# A nanobody against a FimD/PapC C-terminal domain

The nanobody covered a patch of strands and neighbouring loops on a FimD/PapC C-terminal domain-containing protein from Acinetobacter soli. On this surface, hydrophobic isoleucine, leucine and valine side chains lay among glutamines and lysines, which can form hydrogen bonds. All structures and binding changes described here were predicted by computation, not observed in experiments.

Target sequence, possibly one domain of the protein: MKVKFDVRSGQSVLTTLSFNGKTVTTGASVIDIKTQKNVGLVGLNGQAFLSGVSSGQTLLVKWGEDTTEQCQLTLPTLSNRQTGYDEINVSCTAVGAH

Starting nanobody: QVQLQESGGGLVQAGGSLRLSCAASGNISSIYLTGWYRQAPGKEREFVAAILLNGNAVYADSVKGRFTISRDNAKNTVYLQMNSLKPEDTAVYYCASNLGNYWGQGTQVTVSS

Computed backbone of the complex, before any changes:
């Protein structure tokens, strides 16, 4: 185990994630490409509470190992909150799309 | 599985350029993301750049505007073009695929002043 725990800086956001017009599958992981760390899991109805994220960040949403079982998203501008979190809808884009 | 092999490292003067290559072999159809990471002595490994299968790229702030990641699908190779190199860019550079499921052995980049 690391001697220090990573203290996440950044914001929290409740997202509703969609892919190809449908909500993203329950259990999908939302991952920060830069750090390779999970920033949230998709629950019911495509909802994922993300923590340690920031405006304009690119994230990977992954529900399997096949190349078709991922999508990418870019977070919009988030509010500069001291407490609480934004609630937003975000469209996720296939990683193999042109 | 996937094997990754880096090449293109070396010694270069500040302001110079290098192009790193990451050649993939094995089950390459499973790759959806390839990235570059670097580690200087005594420091934690840090993200440099990544490219998704659709060609979208993500960069660390410290390299934006100086480094460009690209992919040649015919050669199953991802490149990192490094321009305007600084001594602070000195590190071992590693390529990785699919969020670190597969790693290369690393290539040394040394930037002298």
């Amino acid at each position: 185990m690391k001697v220090k725990f990573d203290v996440r800086s950044g914001q929290s956001v409740l997202t509703t994630l969609s892919f190809n017009g449908k909500t993203v599958t329950t259990g999908a992981s939302v991952i920060d490409i830069k750090t390779q760390k999970n920033v949230g899991l998709v629950g019911l109805n495509g909802q994922a509470f993300l923590s340690g994220v920031s405006s304009g960040q690119t994230l990977l949403v992954k529900w399997g190992e096949d190349t078709t079982e991922q999508c990418q998203l870019t977070l919009p501008t988030l509010s500069n909150r001291q407490t609480g979190y934004d609630e937003i809808n975000v469209s996720c884009t296939a990683v193999g799309a042109h | 599985q996937v094997q990754l092999q880096e090449s293109g490292g070396g010694l270069v003067q500040a302001g110079g350029s290098l192009r790193l290559s990451c050649a993939a072999s094995g089950n390459i159809s499973s790759i959806y993301l390839t990235g570059w990471y670097r580690q200087a002595p005594g420091k934690e490994r840090e993200f440099v750049a990544a490219i998704l299968l659709n060609g979208n790229a993500v960069y660390a702030d410290s390299v934006k505007g100086r480094f460009t990641i690209s992919r040649d699908n015919a050669k199953n190779t991802v490149y990192l073009q490094m321009n305007s190199l600084k001594p602070e860019d000195t590190a071992v550079y590693y390529c990785a695929s699919n969020l670190g499921n597969y790693w290369g052995q690393g290539t040394q980049v040394t930037v002298s002043s």

Numbering runs sequentially along each chain rather than by an antibody scheme, and residues belong to the binder unless labelled as the target's. Initially, CDR1 and CDR3 rested around target L60, CDR2 met target Q72 and V95, and framework residues Y37 and F47 touched the loop carrying target K34 and Q36.

## CDR2 and the neighbouring CDR1 surface

The first variant, S29→D with N56→Y, was expected to reduce affinity greatly. S29 had only grazed target T67, whereas N56 had packed against target Q72 and hydrogen-bonded to it. Tyrosine may have been too bulky there, but no reliable binding pose emerged to show this.

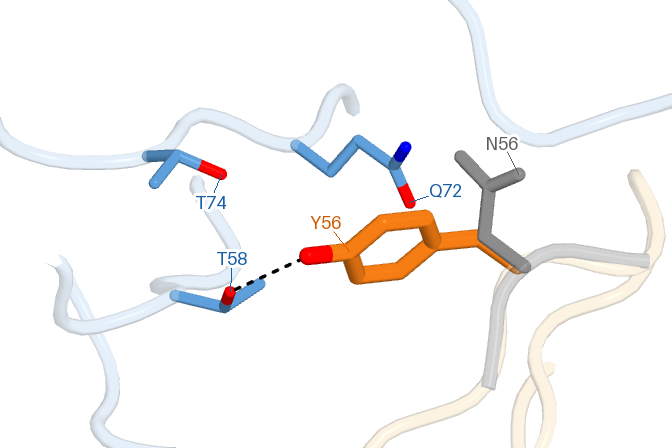
N56→Y beside target T58, Q72 and T74, with the old side chain gray, the new one orange and target residues blue. Throughout, dashed lines are the polar contacts of just the one model drawn; some don't hold up in repeat predictions, and the text doesn't count them.

Pairing S30→N with N56→S was also expected to reduce affinity, though less severely. S30 had scarcely met the target, so the shorter reach of serine toward target Q72 seemed the likelier cause. The new pose was uncertain.

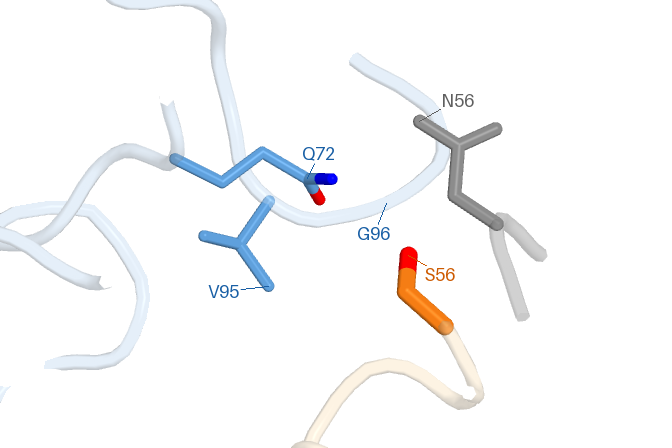
N56→S near target Q72, V95 and G96.

A large reduction in affinity was expected from I31→T with Y59→L. I31 had brushed target T67, and Y59 had bonded to target K34 through its backbone, which leucine also has. These contacts did not explain the loss, and the variant could not be placed reliably.

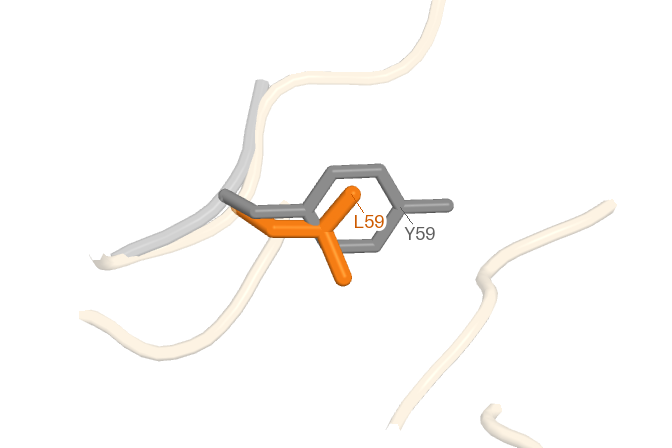
Y59→L laid onto the earlier pose, with no target residue close enough to draw.

Y32→F with L52→R was expected to reduce affinity sharply. Y32 had lain against target L60, K62, T67 and Q70, and L52 against target I33, Q72 and V95. No dependable pose remained, perhaps because a long, charged arginine suited that partly hydrophobic site poorly.

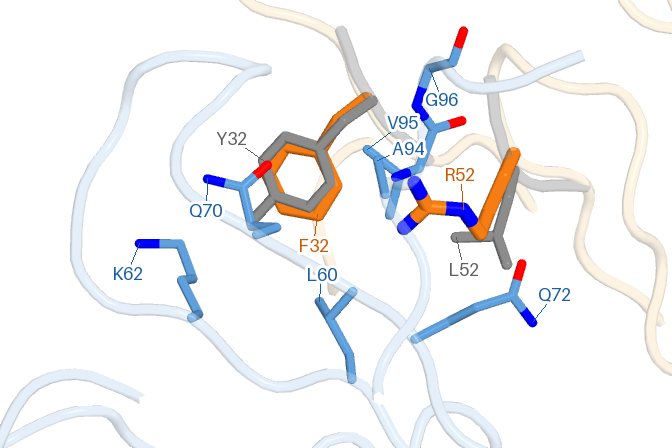
Y32→F and L52→R laid onto the earlier pose, near target L60, K62, Q70, Q72 and V95.

For L52→I with L53→Y, the expected reduction in affinity was again large. Isoleucine branches closer to the backbone than leucine, and tyrosine added bulk where L53 had rested on target G96. Either could have disturbed the fit, which was left unresolved. The starting nanobody remained the best design so far.

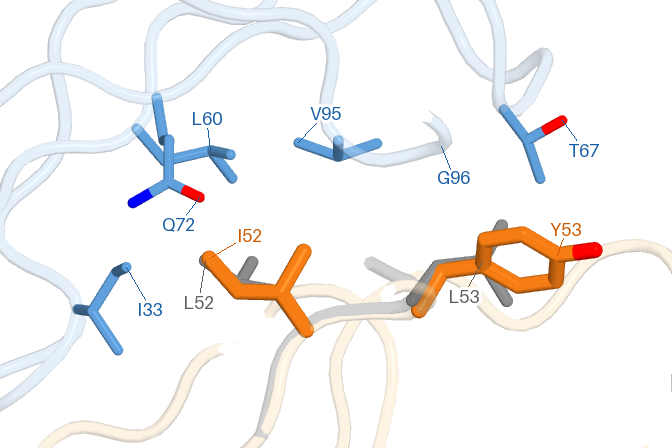
L52→I and L53→Y laid onto the earlier pose, near target I33, Q72, V95 and G96.

## Around target Q72 and Q36

N56→T with G100→S was expected to enhance affinity greatly, and both edits were carried forward. T56 kept the hydrogen bond and packing with target Q72. S100 formed a hydrogen bond to target Q36, which glycine had hardly reached. Nearby, V58 gained packing on target I33, L99 exchanged target L60 for Q36, and K64 approached the like-charged target K34. Small hydroxyl side chains plausibly suited both glutamines, although neither edit was tested alone.

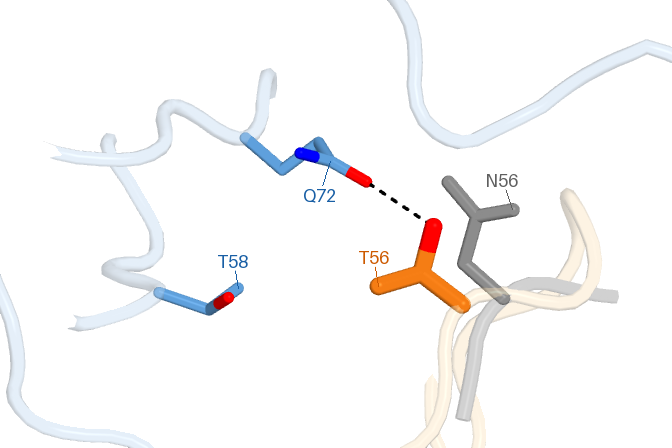
N56→T beside target T58 and Q72.

Against this new best design so far, Y32→W with L52→T was expected to reduce affinity greatly. W32 kept the tyrosine's partners, added target K62 and V95, and hydrogen-bonded to target Q70. T52 bonded to target Q72 but gave up leucine's packing on target I33 and V95, and V58 also left target I33. The new hydrogen bonds may not have compensated for that lost hydrophobic cover.

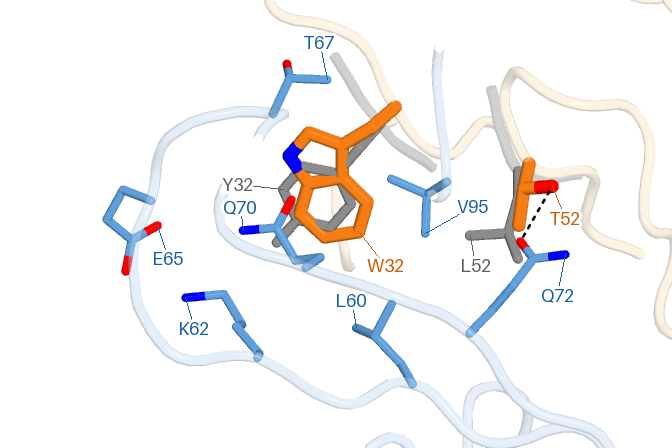
Y32→W and L52→T among target L60, K62, Q70, Q72 and V95.

Combining Y32→W with L53→W brought another steep expected reduction in affinity. Y32 had packed on target L60, T67 and Q70, and L53 on target V95 and G96. The large indole rings might have crowded this region, but no trustworthy pose was available to check.

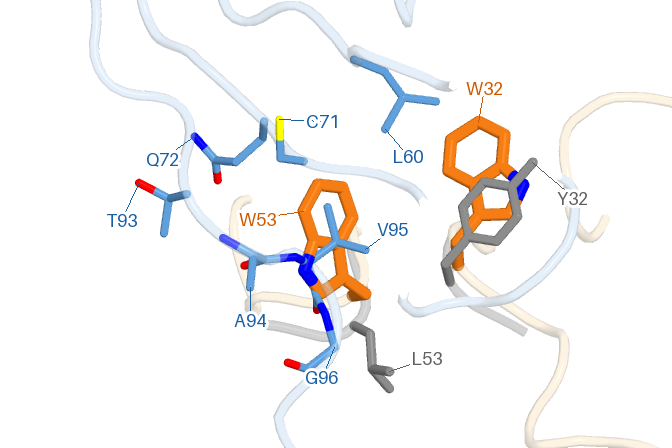
Y32→W and L53→W laid onto the earlier pose, near target L60, Q72, V95 and G96.

N54→G with T56→S was expected to reduce affinity substantially. N54 had bonded to the backbone of target A94 and V95 and packed on the latter, whereas glycine only skimmed the surface. S56 still bonded to target Q72 but no longer packed on it, suggesting a role for threonine's methyl group. The pose shifted, and Y32 lost target T67 and Q70.

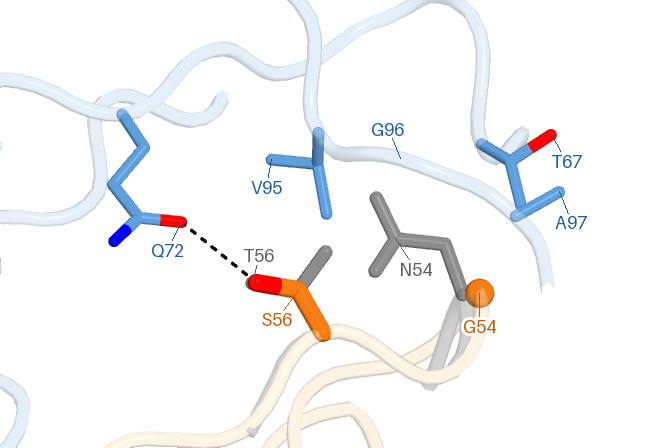
N54→G and T56→S near target Q72, V95 and G96, with the old binder laid onto the new pose.

## Contacts across the CDR loops

Affinity was expected to fall greatly with A50→K and L99→H. A50 had lightly touched target I33, while L99 had packed on target I31, Q36 and K62. Both edits put polar groups in place of hydrocarbon, a possible mismatch, though the new contacts could not be established.

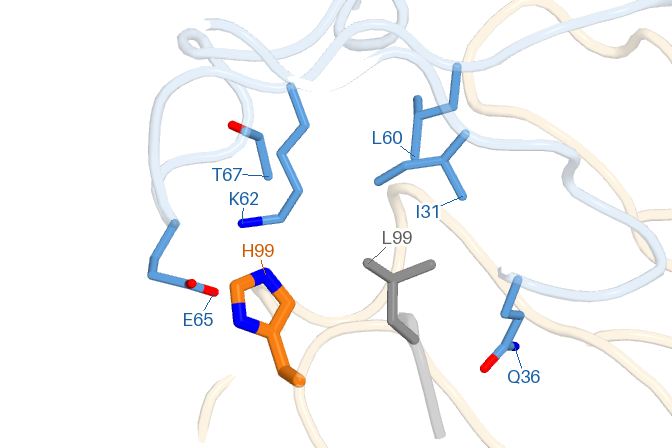
L99→H laid onto the earlier pose, near target I31, Q36, L60 and K62.

Y32→A with N54→Y was expected to reduce affinity markedly. Alanine removed the ring lying on target L60, T67 and Q70, while tyrosine introduced one where N54 had fitted against the target backbone. A gap or crowding could each account for the lack of a settled pose.

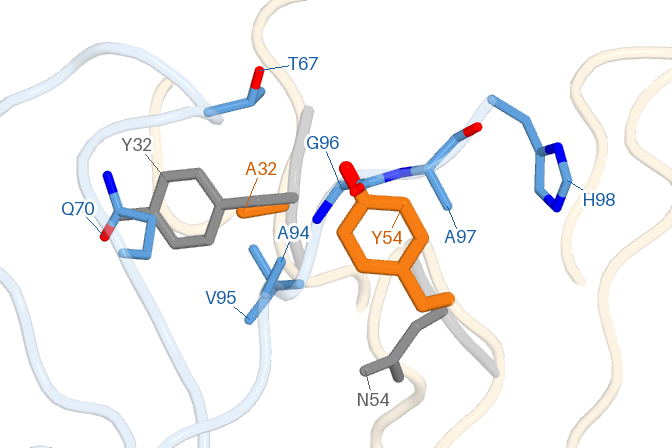
Y32→A and N54→Y laid onto the earlier pose, near target T67, Q70, A94 and V95.

The variant carrying N54→I and S100→A was likewise expected to reduce affinity greatly. Neither new side chain could supply the former hydrogen bonds to target A94 and Q36. That offered a plausible explanation, although the binding geometry was uncertain.

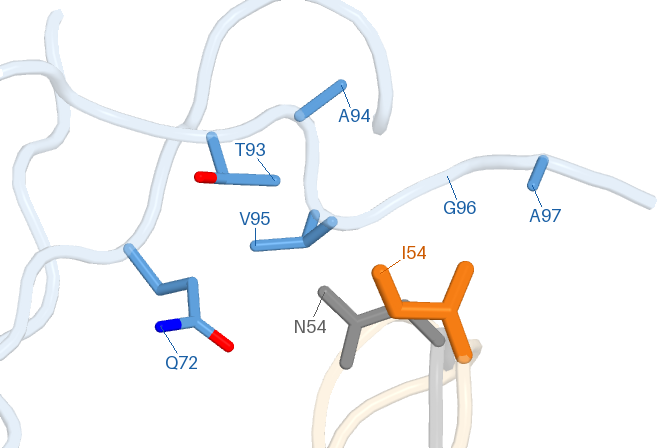
N54→I laid onto the earlier pose, near target Q72, A94 and V95.

With Y32→K and T56→V, a large reduction in affinity was expected. Lysine replaced a flat packing surface with a flexible, charged chain. Valine resembles threonine in shape but lacks a hydroxyl to bond with target Q72. Either change could have mattered, and no convincing pose was found.

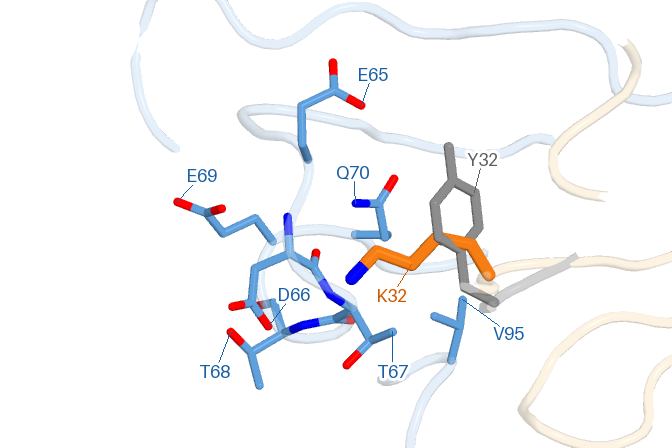
Y32→K laid onto the earlier pose, near target E65, T67, Q70 and V95.

## The interface rim and the target's C-terminal tail

S29→D with N101→D was expected to enhance affinity, and this variant became the best design so far. D29, like serine, only grazed target T67, and position 101 had no steady target contact before or after. The contacts therefore did not explain the gain. Still, the tolerance of D29 here pointed toward N56→Y as the likelier problem in the first variant.

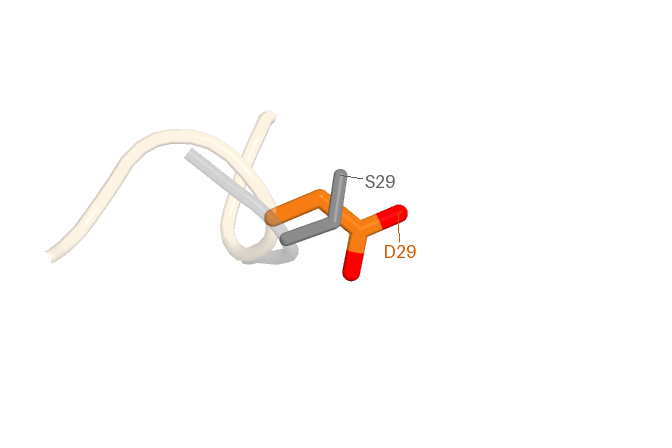
S29→D, with no target residue close enough to draw.

Adding L53→W and N54→S was expected to enhance affinity further, and both edits were kept. L53 had packed on target T67, V95 and G96, whereas W53 lay along target G96, A97 and H98 and hydrogen-bonded to the backbone of target A97. S54 preserved the backbone bond and packing with target V95 while trading the bond to target A94 for one to target Q72. I28 and D29 now engaged target H98, although Y32 lost target L60 and T67.

Tryptophan's broad face and ring NH are suited to an exposed stretch of backbone. Its earlier poor showing at position 53 may have reflected the accompanying W32, or a need for the smaller neighbour at 54.

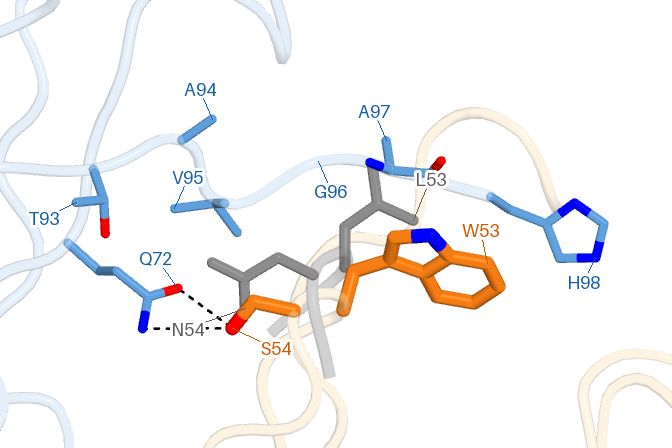
L53→W and N54→S beside target Q72, V95, G96, A97 and H98.

On this background, I31→T with L33→F was expected to reduce affinity greatly. I31 had shared a backbone hydrogen bond with target H98, and L33 had packed on target I33. Phenylalanine may have been too large, but I31→T had also appeared in an earlier loss, and no reliable pose helped separate the two.

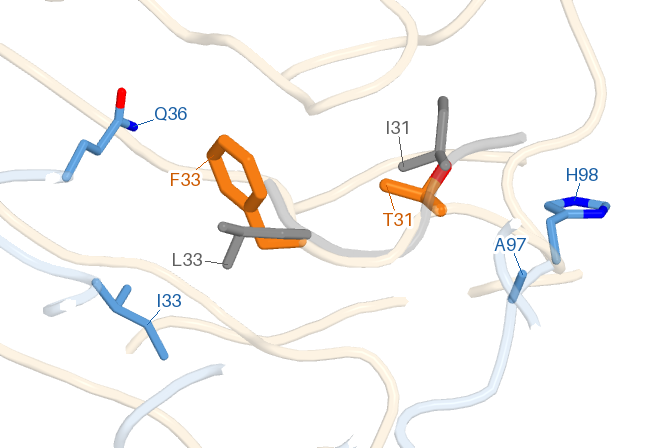
I31→T and L33→F laid onto the earlier pose, near target I33, Q36, A97 and H98.

A sharp reduction in affinity was expected for I28→Y with Y59→A. The packing of I28 on target H98 and the backbone bond from Y59 to target K34 both disappeared, as did the bond from D29 to target H98. Contacts gained by Y32, L99 and S100 apparently did not make up the difference.

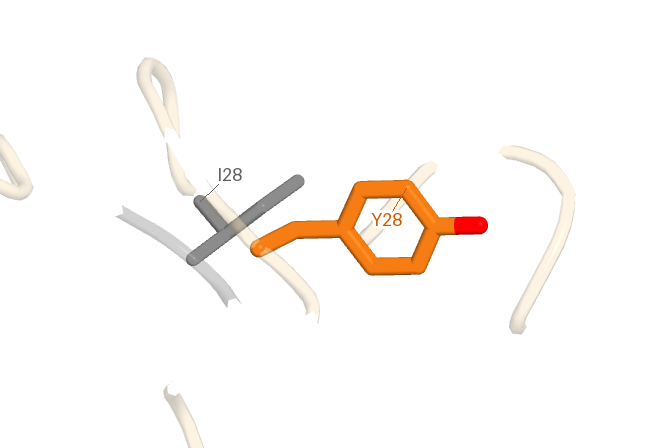
I28→Y with the old binder laid onto the new pose and no target residue close enough to draw.

L52→F with W53→R was expected to reduce affinity greatly. The nanobody adopted a different pose, in which F52 packed on target L41, V42 and G43 and R53 merely brushed target Y85. These positions thus left target I33, Q72 and the tail, suggesting that the original site accommodated the pair poorly.

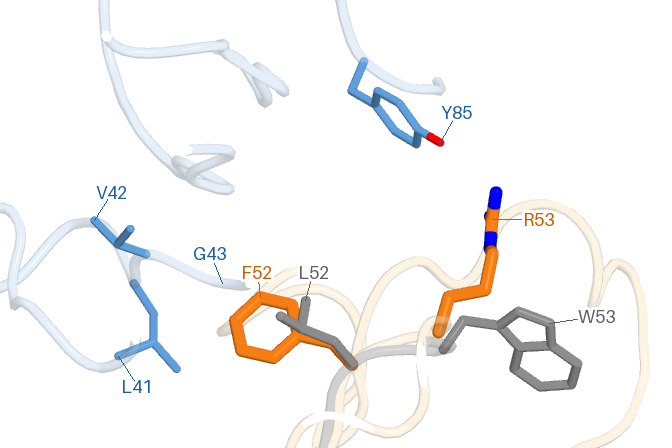
L52→F and W53→R near target L41, V42, G43 and Y85, with the old binder laid onto the new pose.

## The whole interface

The best design overall carried S29→D, L53→W, N54→S, N56→T, G100→S and N101→D. Together these edits were expected to enhance affinity greatly over the starting nanobody, and the interface was predicted with confidence.

Final nanobody: QVQLQESGGGLVQAGGSLRLSCAASGNIDSIYLTGWYRQAPGKEREFVAAILWSGTAVYADSVKGRFTISRDNAKNTVYLQMNSLKPEDTAVYYCASNLSDYWGQGTQVTVSS

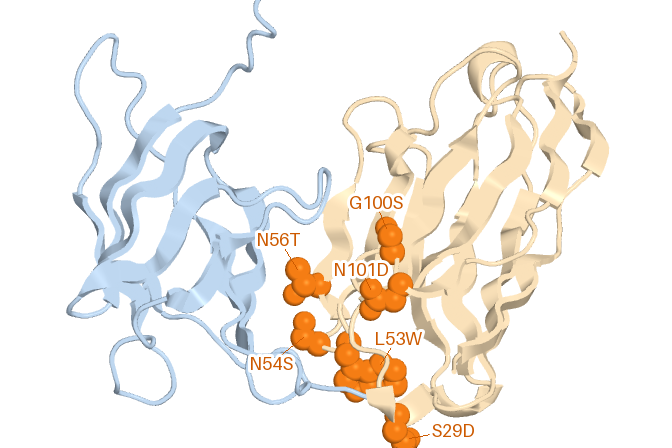
The final complex, with the target pale blue, the binder pale orange and side chains that differ from the start as orange spheres.

For this target, the predictions favored a hydrophobic centre, with L33 and L52 on target I33, and Y32 and L52 on target V95. Around it they favored small hydrogen-bonding side chains: S54 and T56 for target Q72, and S100 for target Q36. The tail suited tryptophan at 53 when paired with S54, while I28, D29, the backbone of I31 and N76 met target H98. Y37, F47, V58 and the backbone of Y59 held the loop bearing target K34 and Q36.

Because the edits came in pairs, warnings about single positions remain inferences. The predictions disfavored variants that replaced Y32 or L52, put glycine or a bulky side chain at 54, or removed the hydrogen-bonding groups at 56 and 100. They favored keeping the central packing intact, even over variants that offered new hydrogen bonds.